# Shaping a minibinder against a tick salivary lipocalin

A phenylalanine on a β-strand stands out in a site otherwise built from loops and helices. It belongs to the target, a putative group II salivary lipocalin from the tick Rhipicephalus, which is paired here with a 69-residue minibinder.

Target sequence: MAHVYLVLALATASQLSLTTAQEPSDVPDSFKTFENFRFAVPVFSSDKNAAFECMTSKRAWIKPAEKKGEYIWTLQGHHNTPKQTVSIYVYGGSSPDTFRFAVDSRDAPLQDAKVFFTDYEYCTVIDMAYDGHQCVLWSQAATKDSVPQKCVDIFNEKCGEGTQLYSKVLCSEDETADWR

Starting binder: EELKLDKEEQKIYKDLHRAMRDAFDTGDFPKFRKGLSPDMKKVMQGPKYPIFMEEEMGPFLHSKGLSLQ

Predicted complex (target, then binder):
């Protein structure tokens, strides 16, 4: 009598588990930040000289697909500094939370920067190797008088002790009006 | 209570904010006292000064790990 063999039919189920791609919301994205911050003012800085007191930052243009853009800073000339405009050309870095920048000319030496925090809405904390070291809390210009406490707390964690660059008393409406 | 300043008051309180910031950043409080203008001394005795200290200087002191007491 022939042996009865149990033939196991192998059902090959290719389980391609399409896990939902989760946005990397925990890692700051520098260019997503730049897309959401057209007009900004610095609130606190690690720079004790307060060179950026009452300055404004305006996005002149952005090309997110190319990871290129330009910000124009209007420095108000406080603390024996010149009143001037400064072009900041931004480029993609080695990771989403890093970028590089050139001052005044696209041919200027590239300098490194890191986005320590962004909520893409109210504030961002950015460390820039500008004129030594500038670790700065930036606010949306529109909400500069109501910066969330979380933003200030993260600035102190990432940048340490700071000096204040913007308030309603410190800065005139004329100084911060160029973003209107 | 919101701090409301006219243009002349804003100029005086702006100078006062900067003088206080410089004093805390350097630790040079004798320079701060010596540098007070008559207008600054007048506003420091006025009714808006407590509001200015709480609402304007409070956030600055908080950024240094200090609080008003």
């Amino acid at each position: 009598m022939a042996h009865v063999y149990l033939v196991l039919a192998l059902a090959t189920a290719s389980q391609l588990s399409l896990t939902t791609a989760q946005e990397p919301s925990d890692v700051p994205d520098s260019f997503k930040t730049f897309e959401n911050f057209r007009f900004a003012v610095p609130v606190f800085s690690s720079d004790k000289n307060a060179a950026f007191e009452c300055m404004t930052s305006k996005r002149a243009w952005i090309k997110p697909a190319e990871k290129k853009g330009e910000y124009i800073w209007t420095l108000q000339g406080h603390h024996n500094t010149p009143k001037q405009t400064v072009s900041i050309y931004v480029y993609g870095g080695s990771s989403p939370d890093t970028f590089r920048f050139a001052v005044d000319s696209r041919d200027a030496p590239l300098q490194d920067a890191k986005v320590f925090f962004t909520d893409y809405e109210y504030c961002t904390v950015i460390d820039m190797a500008y004129d030594g070291h500038q670790c700065v809390l930036w606010s949306q210009a529109a909400t500069k008088d109501s910066v969330p406490q979380k933003c200030v707390d993260i600035f102190n964690e990432k940048c340490g002790e700071g000096t204040q660059l913007y308030s309603k008393v410190l800065c005139s409406e004329d100084e911060t009006a160029d973003w209107r | 209570e919101e701090l409301k300043l006219d243009k002349e008051e804003q100029k005086i309180y702006k100078d006062l904010h900067r003088a206080m910031r410089d004093a805390f950043d350097t630790g040079d409080f004798p320079k701060f006292r010596k540098g007070l203008s008559p207008d600054m001394k007048k506003v420091m005795q006025g009714p808006k000064y407590p509001i200015f200290m709480e609402e304007e200087m409070g956030p600055f002191l908080h950024s240094k790990g200090l609080s008003l007491q």

All structures and outcomes here are computed predictions, and binding has not been measured. Each mutant is made from, and compared with, the best binder so far, called the working design.

## 1. S63V

S63V scores above the starting binder and becomes the working design. The serine version has no reliable placement on the target. In the mutant, V63 in helix 4 rests against target F44 and G162, while its backbone hydrogen-bonds to target N156 and G162. A compact nonpolar side chain probably suits the phenylalanine ring better than a hydroxyl does.

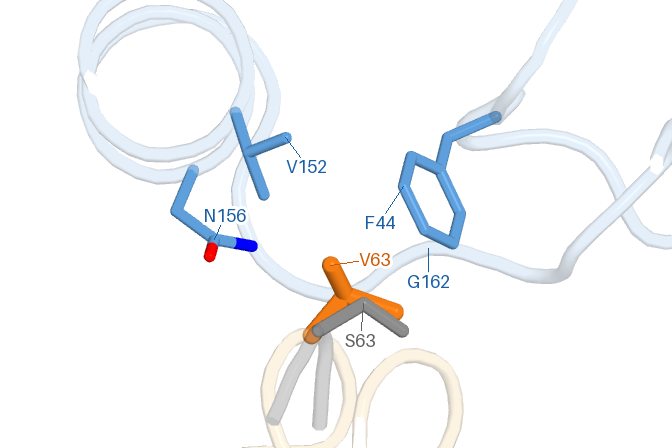
S63V, with the old side chain in gray, the new one in orange, and target F44, V152, N156 and G162 in blue. Only one of the repeated predictions is pictured each time, with dashes for its possible hydrogen bonds; the description keeps to bonds found in a majority of the models.

## 2. K14E + E56R

K14E + E56R scores far below the working design and is discarded. K14 in helix 1 normally lies against target L170, while E56 in helix 4 hydrogen-bonds to target S167 and touches V169. With both charges reversed, the binder has no dependable position, and either change could be responsible.

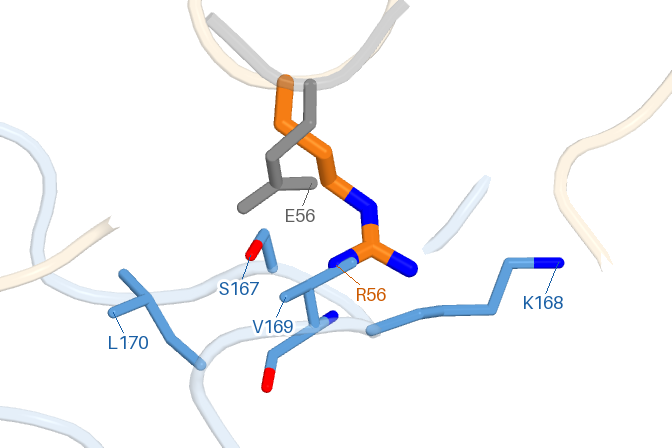
E56R laid onto the earlier design's pose, beside target S167, K168, V169 and L170.

## 3. Q10N

With Q10N, the binder scores above the working design, and the change is kept. Shortening this helix 1 amide moves its hydrogen bond from the backbone of target K168 to that of V169, perhaps a more comfortable reach. Elsewhere, binder K64 meets target E161, while binder R18 and R21 lose their hydrogen bonds to target H78 and H79, respectively.

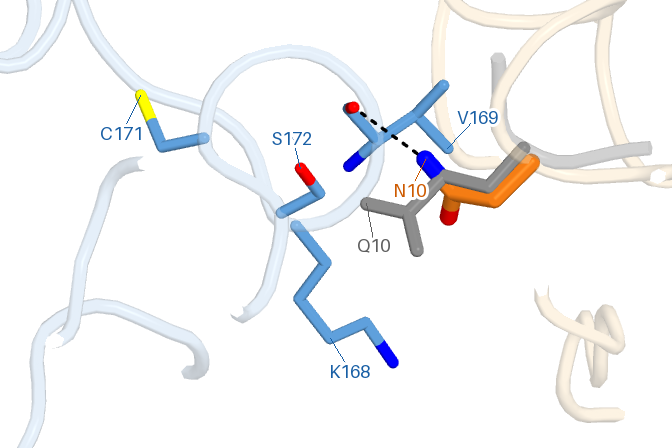
Q10N beside target K168, V169, C171 and S172.

## 4. D25N + F60M

The pair D25N + F60M scores above the working design and is carried forward. In helix 1, N25 stays against target K48 but lacks the aspartate's hydrogen bond to T163. In helix 4, the flexible M60 keeps the phenylalanine's contact with target Q164 and releases T163.

Binder R21 now touches target T163 and hydrogen-bonds to H79. Binder K64 leaves the like charge of target K48, but also gives up its packing and salt bridge with target E161. These trades do not single out either change as the cause.

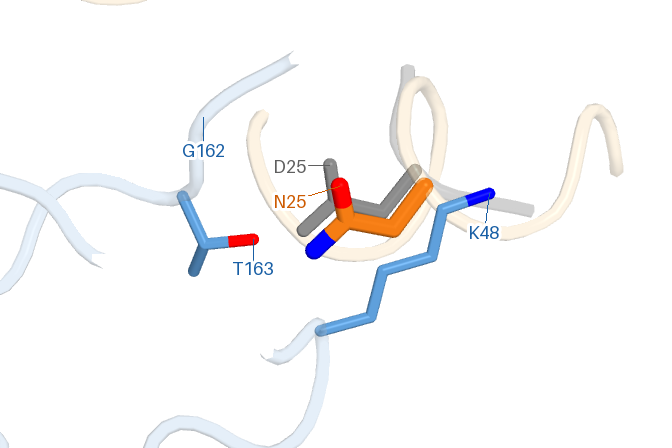
D25N beside target K48, G162 and T163.

## 5. H17F

H17F scores below the working design, so histidine stays. In helix 1, the phenylalanine keeps the contacts with target Q164 and L170 and adds S167. Other contacts appear too, but binder R21 and M60 lose their packing, and V63 loses its backbone hydrogen bond to target G162. The larger, nonpolar ring may shift the binder along this loop.

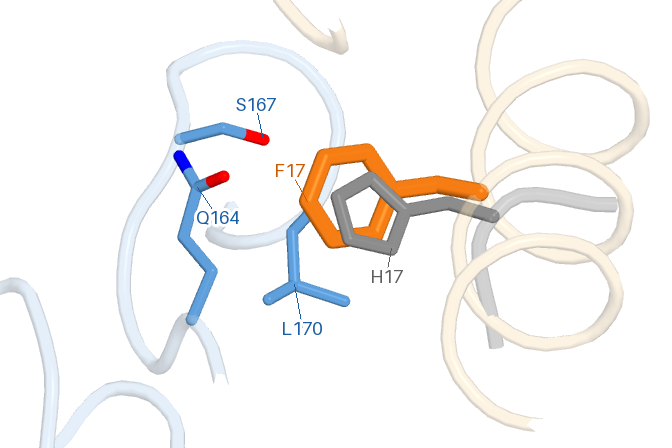
H17F beside target Q164, S167 and L170.

## 6. K14D + E56A

The mutant K14D + E56A scores far below the working design and is set aside. Aspartate lacks the long lysine chain that lies across target V169 and L170, and alanine cannot reproduce the glutamate's hydrogen bond to target S167. No trustworthy complex emerges. As in mutant 2, the two positions cannot be judged separately.

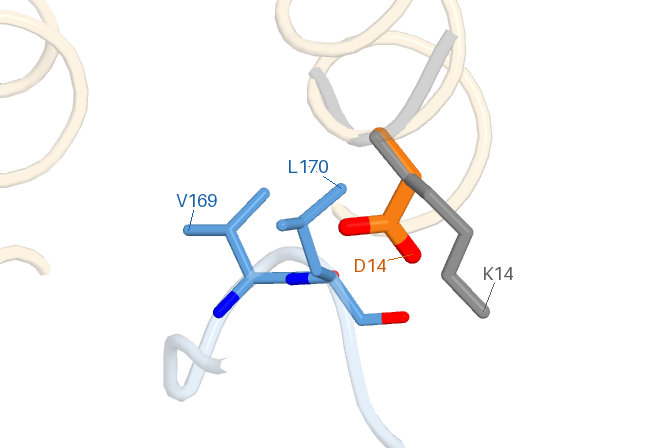
K14D laid onto the earlier design's pose, beside target V169 and L170.

## 7. Y13E

Y13E scores far below the working design and is dropped. The helix 1 tyrosine only grazes target V169, so its contacts do not explain why the mutant has no settled placement. A negative charge may be poorly tolerated next to this nonpolar patch.

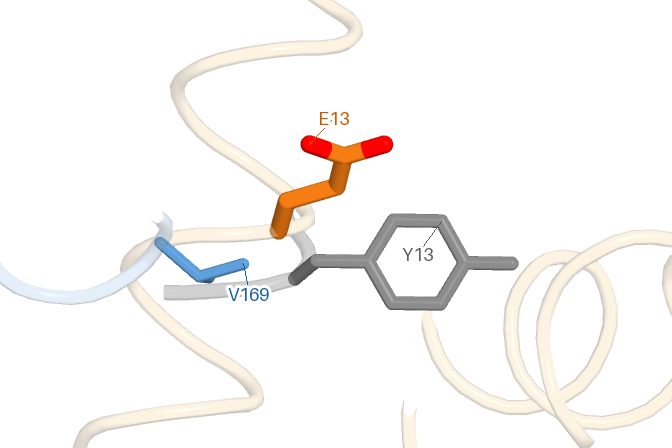
Y13E laid onto the earlier design's pose, beside target V169.

## 8. E54K + M57I

Together, E54K + M57I score above the working design, and both are adopted. Neither helix 4 position has a lasting contact with the target, before or after. However, binder H17 gains a hydrogen bond to target Q164, and binder E56 gains one to the backbone of target V169. The benefit is probably indirect, through the binder's charge distribution or internal packing.

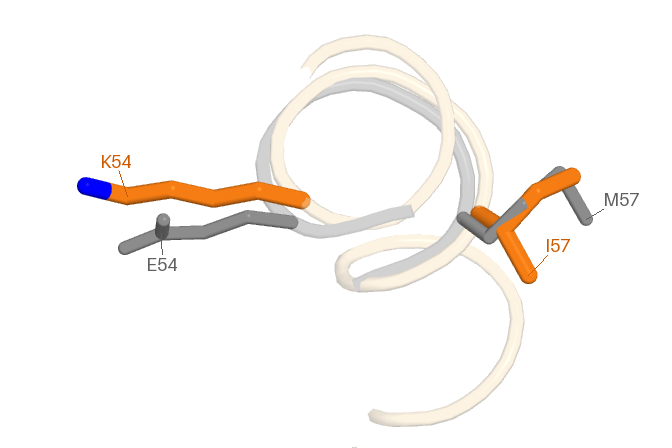
E54K + M57I, with no target residue close enough to be drawn.

## 9. L5F + V63M

L5F + V63M scores far below the working design and is rejected. In a binder loop, F5 presses on target V169, which leucine only brushes. M63 still lies against target F44 and F155, but the backbone hydrogen bonds to target N156 and G162 disappear, as does binder N10's bond to target V169. Extra bulk at either position may push these partners out of register.

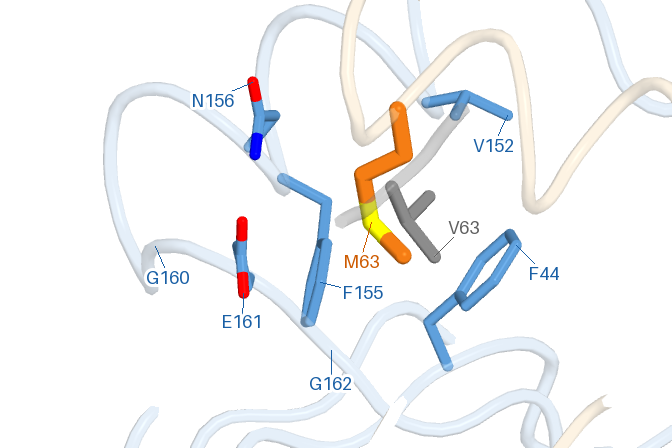
V63M among target F44, V152, F155, N156, G160, E161 and G162.

## 10. H17D

With H17D, the binder scores far below the working design, and histidine is retained. Its ring hydrogen-bonds to target Q164 and leans on L170, whereas the aspartate mutant cannot be placed with confidence. Taken with H17F, this suggests that the position needs both a packing surface and a polar group.

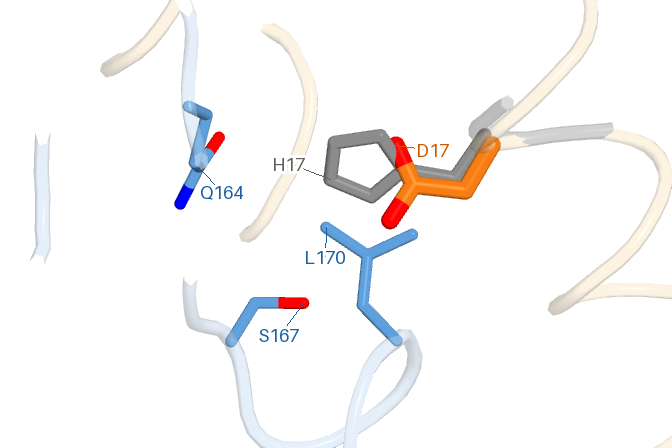
H17D laid onto the earlier design's pose, beside target Q164, S167 and L170.

## 11. E2V

E2V scores about level with the working design and is not adopted. The glutamate, in a binder loop, forms a salt bridge with target K168, while valine finds no regular partner. The bridge apparently contributes little, as is common for ion pairs on flexible chain ends.

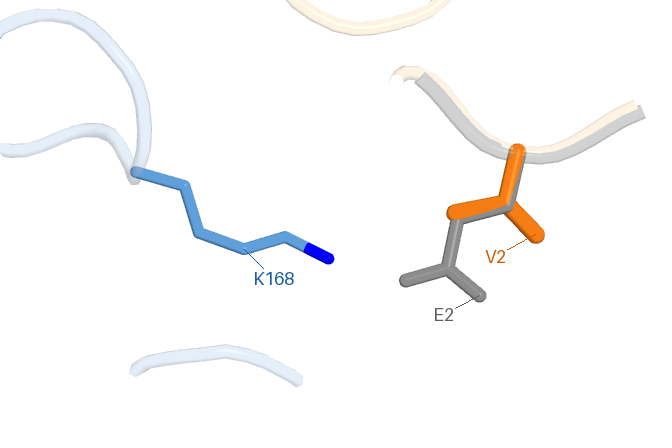
E2V beside target K168.

## 12. N25R + H62L

The combination N25R + H62L scores far below the working design and is discarded. By this stage, binder N25 hydrogen-bonds to target T163, and arginine trades that bond for one to the backbone of target K48. In helix 4, H62 hydrogen-bonds to target Q149 and D153, whereas leucine merely skims N156. The lost bonds, or a positive charge placed beside the target's lysine, could account for the drop.

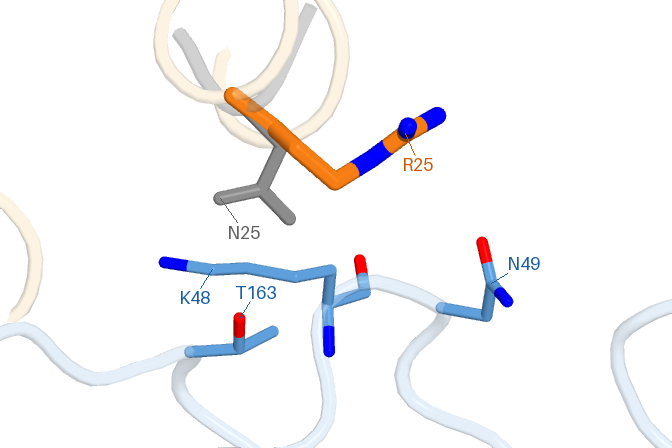
N25R beside target K48, N49 and T163.

## 13. L5W + K64R

L5W + K64R scores far below the working design, and neither change is kept. R64 in helix 4 preserves the lysine's hydrogen bond to the backbone of target G162, and W5 settles against target V169. Yet binder N10 loses its hydrogen bond, M60 leaves target Q164, and V63 stops packing against target N156. The resemblance to mutant 9 casts suspicion on a large ring at position 5, although neither mutant isolates it.

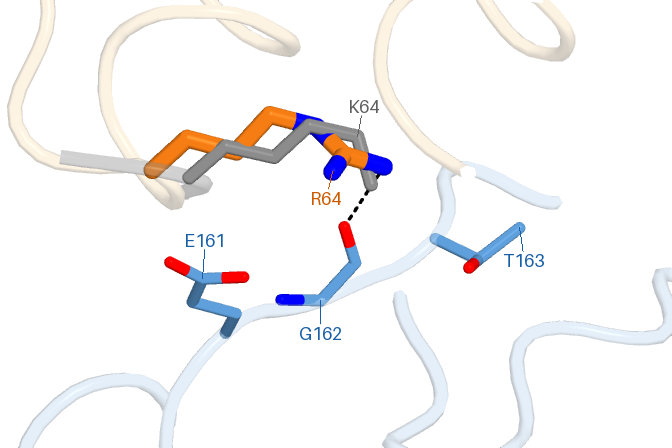
K64R beside target E161, G162 and T163.

## 14. L5I + R21Y

The mutant L5I + R21Y scores far below the working design and is dropped. I5, like leucine, has only a glancing contact with target V169. In helix 1, R21 forms a salt bridge with target E53, lies along T163 and hydrogen-bonds to the Q164 backbone, while tyrosine just reaches target K48 and T163. Binder N25 and M60 also lose contacts. Losing the arginine's network is the likelier cause, despite some new contacts elsewhere.

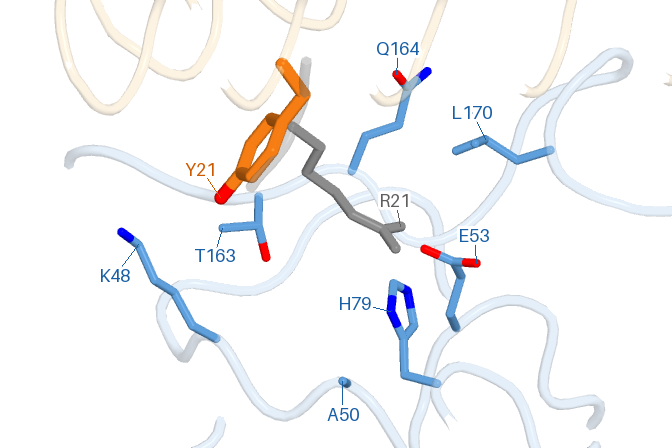
R21Y among target K48, A50, E53, H79, T163, Q164 and L170.

## 15. H62F

H62F scores roughly even with the working design, which stays unchanged. Phenylalanine exchanges the hydrogen bonds to target Q149 and D153 for nonpolar contact with target V152. Those bonds therefore seem replaceable, so their loss alone is unlikely to explain mutant 12.

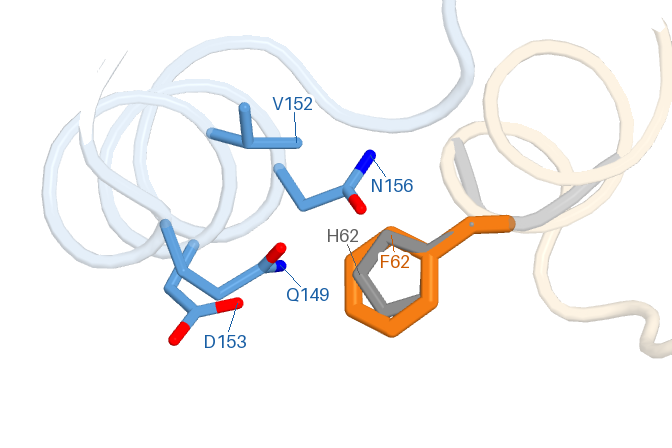
H62F beside target Q149, V152, D153 and N156.

## 16. Y13H

Y13H scores about the same as the working design, so tyrosine remains. Either ring makes only light contact with target V169. Target Q164 loses its hydrogen bond to binder H17 and gains one to the backbone of binder M60. Set against Y13E, this suggests that position 13 accepts a different ring more readily than an acid.

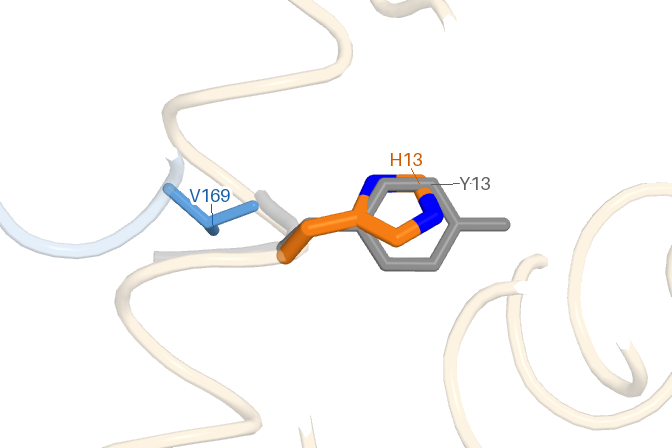
Y13H beside target V169.

## 17. L3I + E56T

L3I + E56T scores far below the working design and is rejected. Position 3, in a binder loop, grazes target V169 with either side chain. T56 still rests against V169 but lacks the glutamate's hydrogen bonds to target S167 and the V169 backbone. Binder H17 picks up a bond to target S167, while V63 loses packing against target N156. Threonine's shorter reach is a plausible cause, though it is not tested alone.

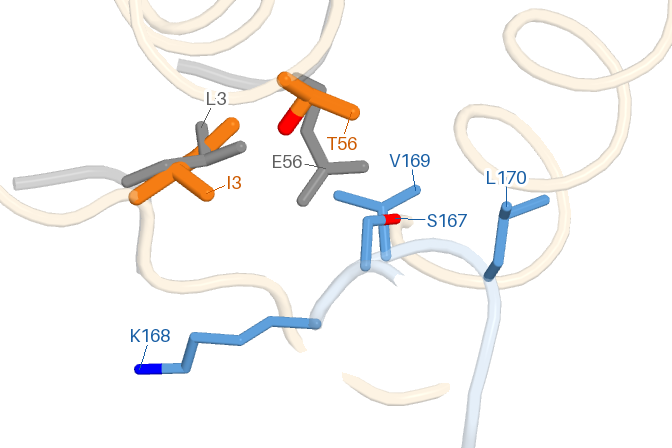
L3I + E56T beside target S167, K168, V169 and L170.

## What this target wants from a binder

The best design is mutant 8, which carries Q10N + D25N + E54K + M57I + F60M + S63V. It scores far above the starting binder, and its interface is predicted with confidence.

Final binder: EELKLDKEENKIYKDLHRAMRDAFNTGDFPKFRKGLSPDMKKVMQGPKYPIFMKEEIGPMLHVKGLSLQ

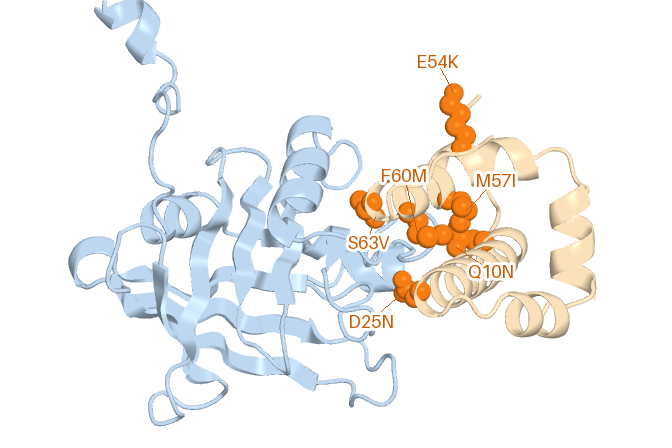
The final complex, with the target in pale blue, the binder in pale orange, and side chains that differ from the start as orange spheres.

The predictions favor a binder that covers target F44 and follows the target loop from G162 to L170 with two helices. In helix 4, they favor a compact nonpolar valine at 63, against target F44 and F155, with its backbone close enough to hydrogen-bond. A glutamate at 56 reaches target S167 and V169, and methionine at 60 rests on Q164. Lysine at 54 and isoleucine at 57 are favored as a pair, without direct contact.

In helix 1, the favored side chains combine packing with polar bonds: a short amide at 10, a long lysine at 14 across target V169 and L170 and paired with E175, histidine at 17, and arginine at 21. That arginine joins binder R18 in pairing with target E53, while binder N25 bonds to target T163. Binder positions 2, 13 and 62 allow some variation.

The predictions disfavor glutamate at 13 and either aspartate or phenylalanine at 17. With less certainty, because these changes come in pairs, they also argue against acids at 14, replacing E56 or R21, and adding bulk at 5, 25 or 63.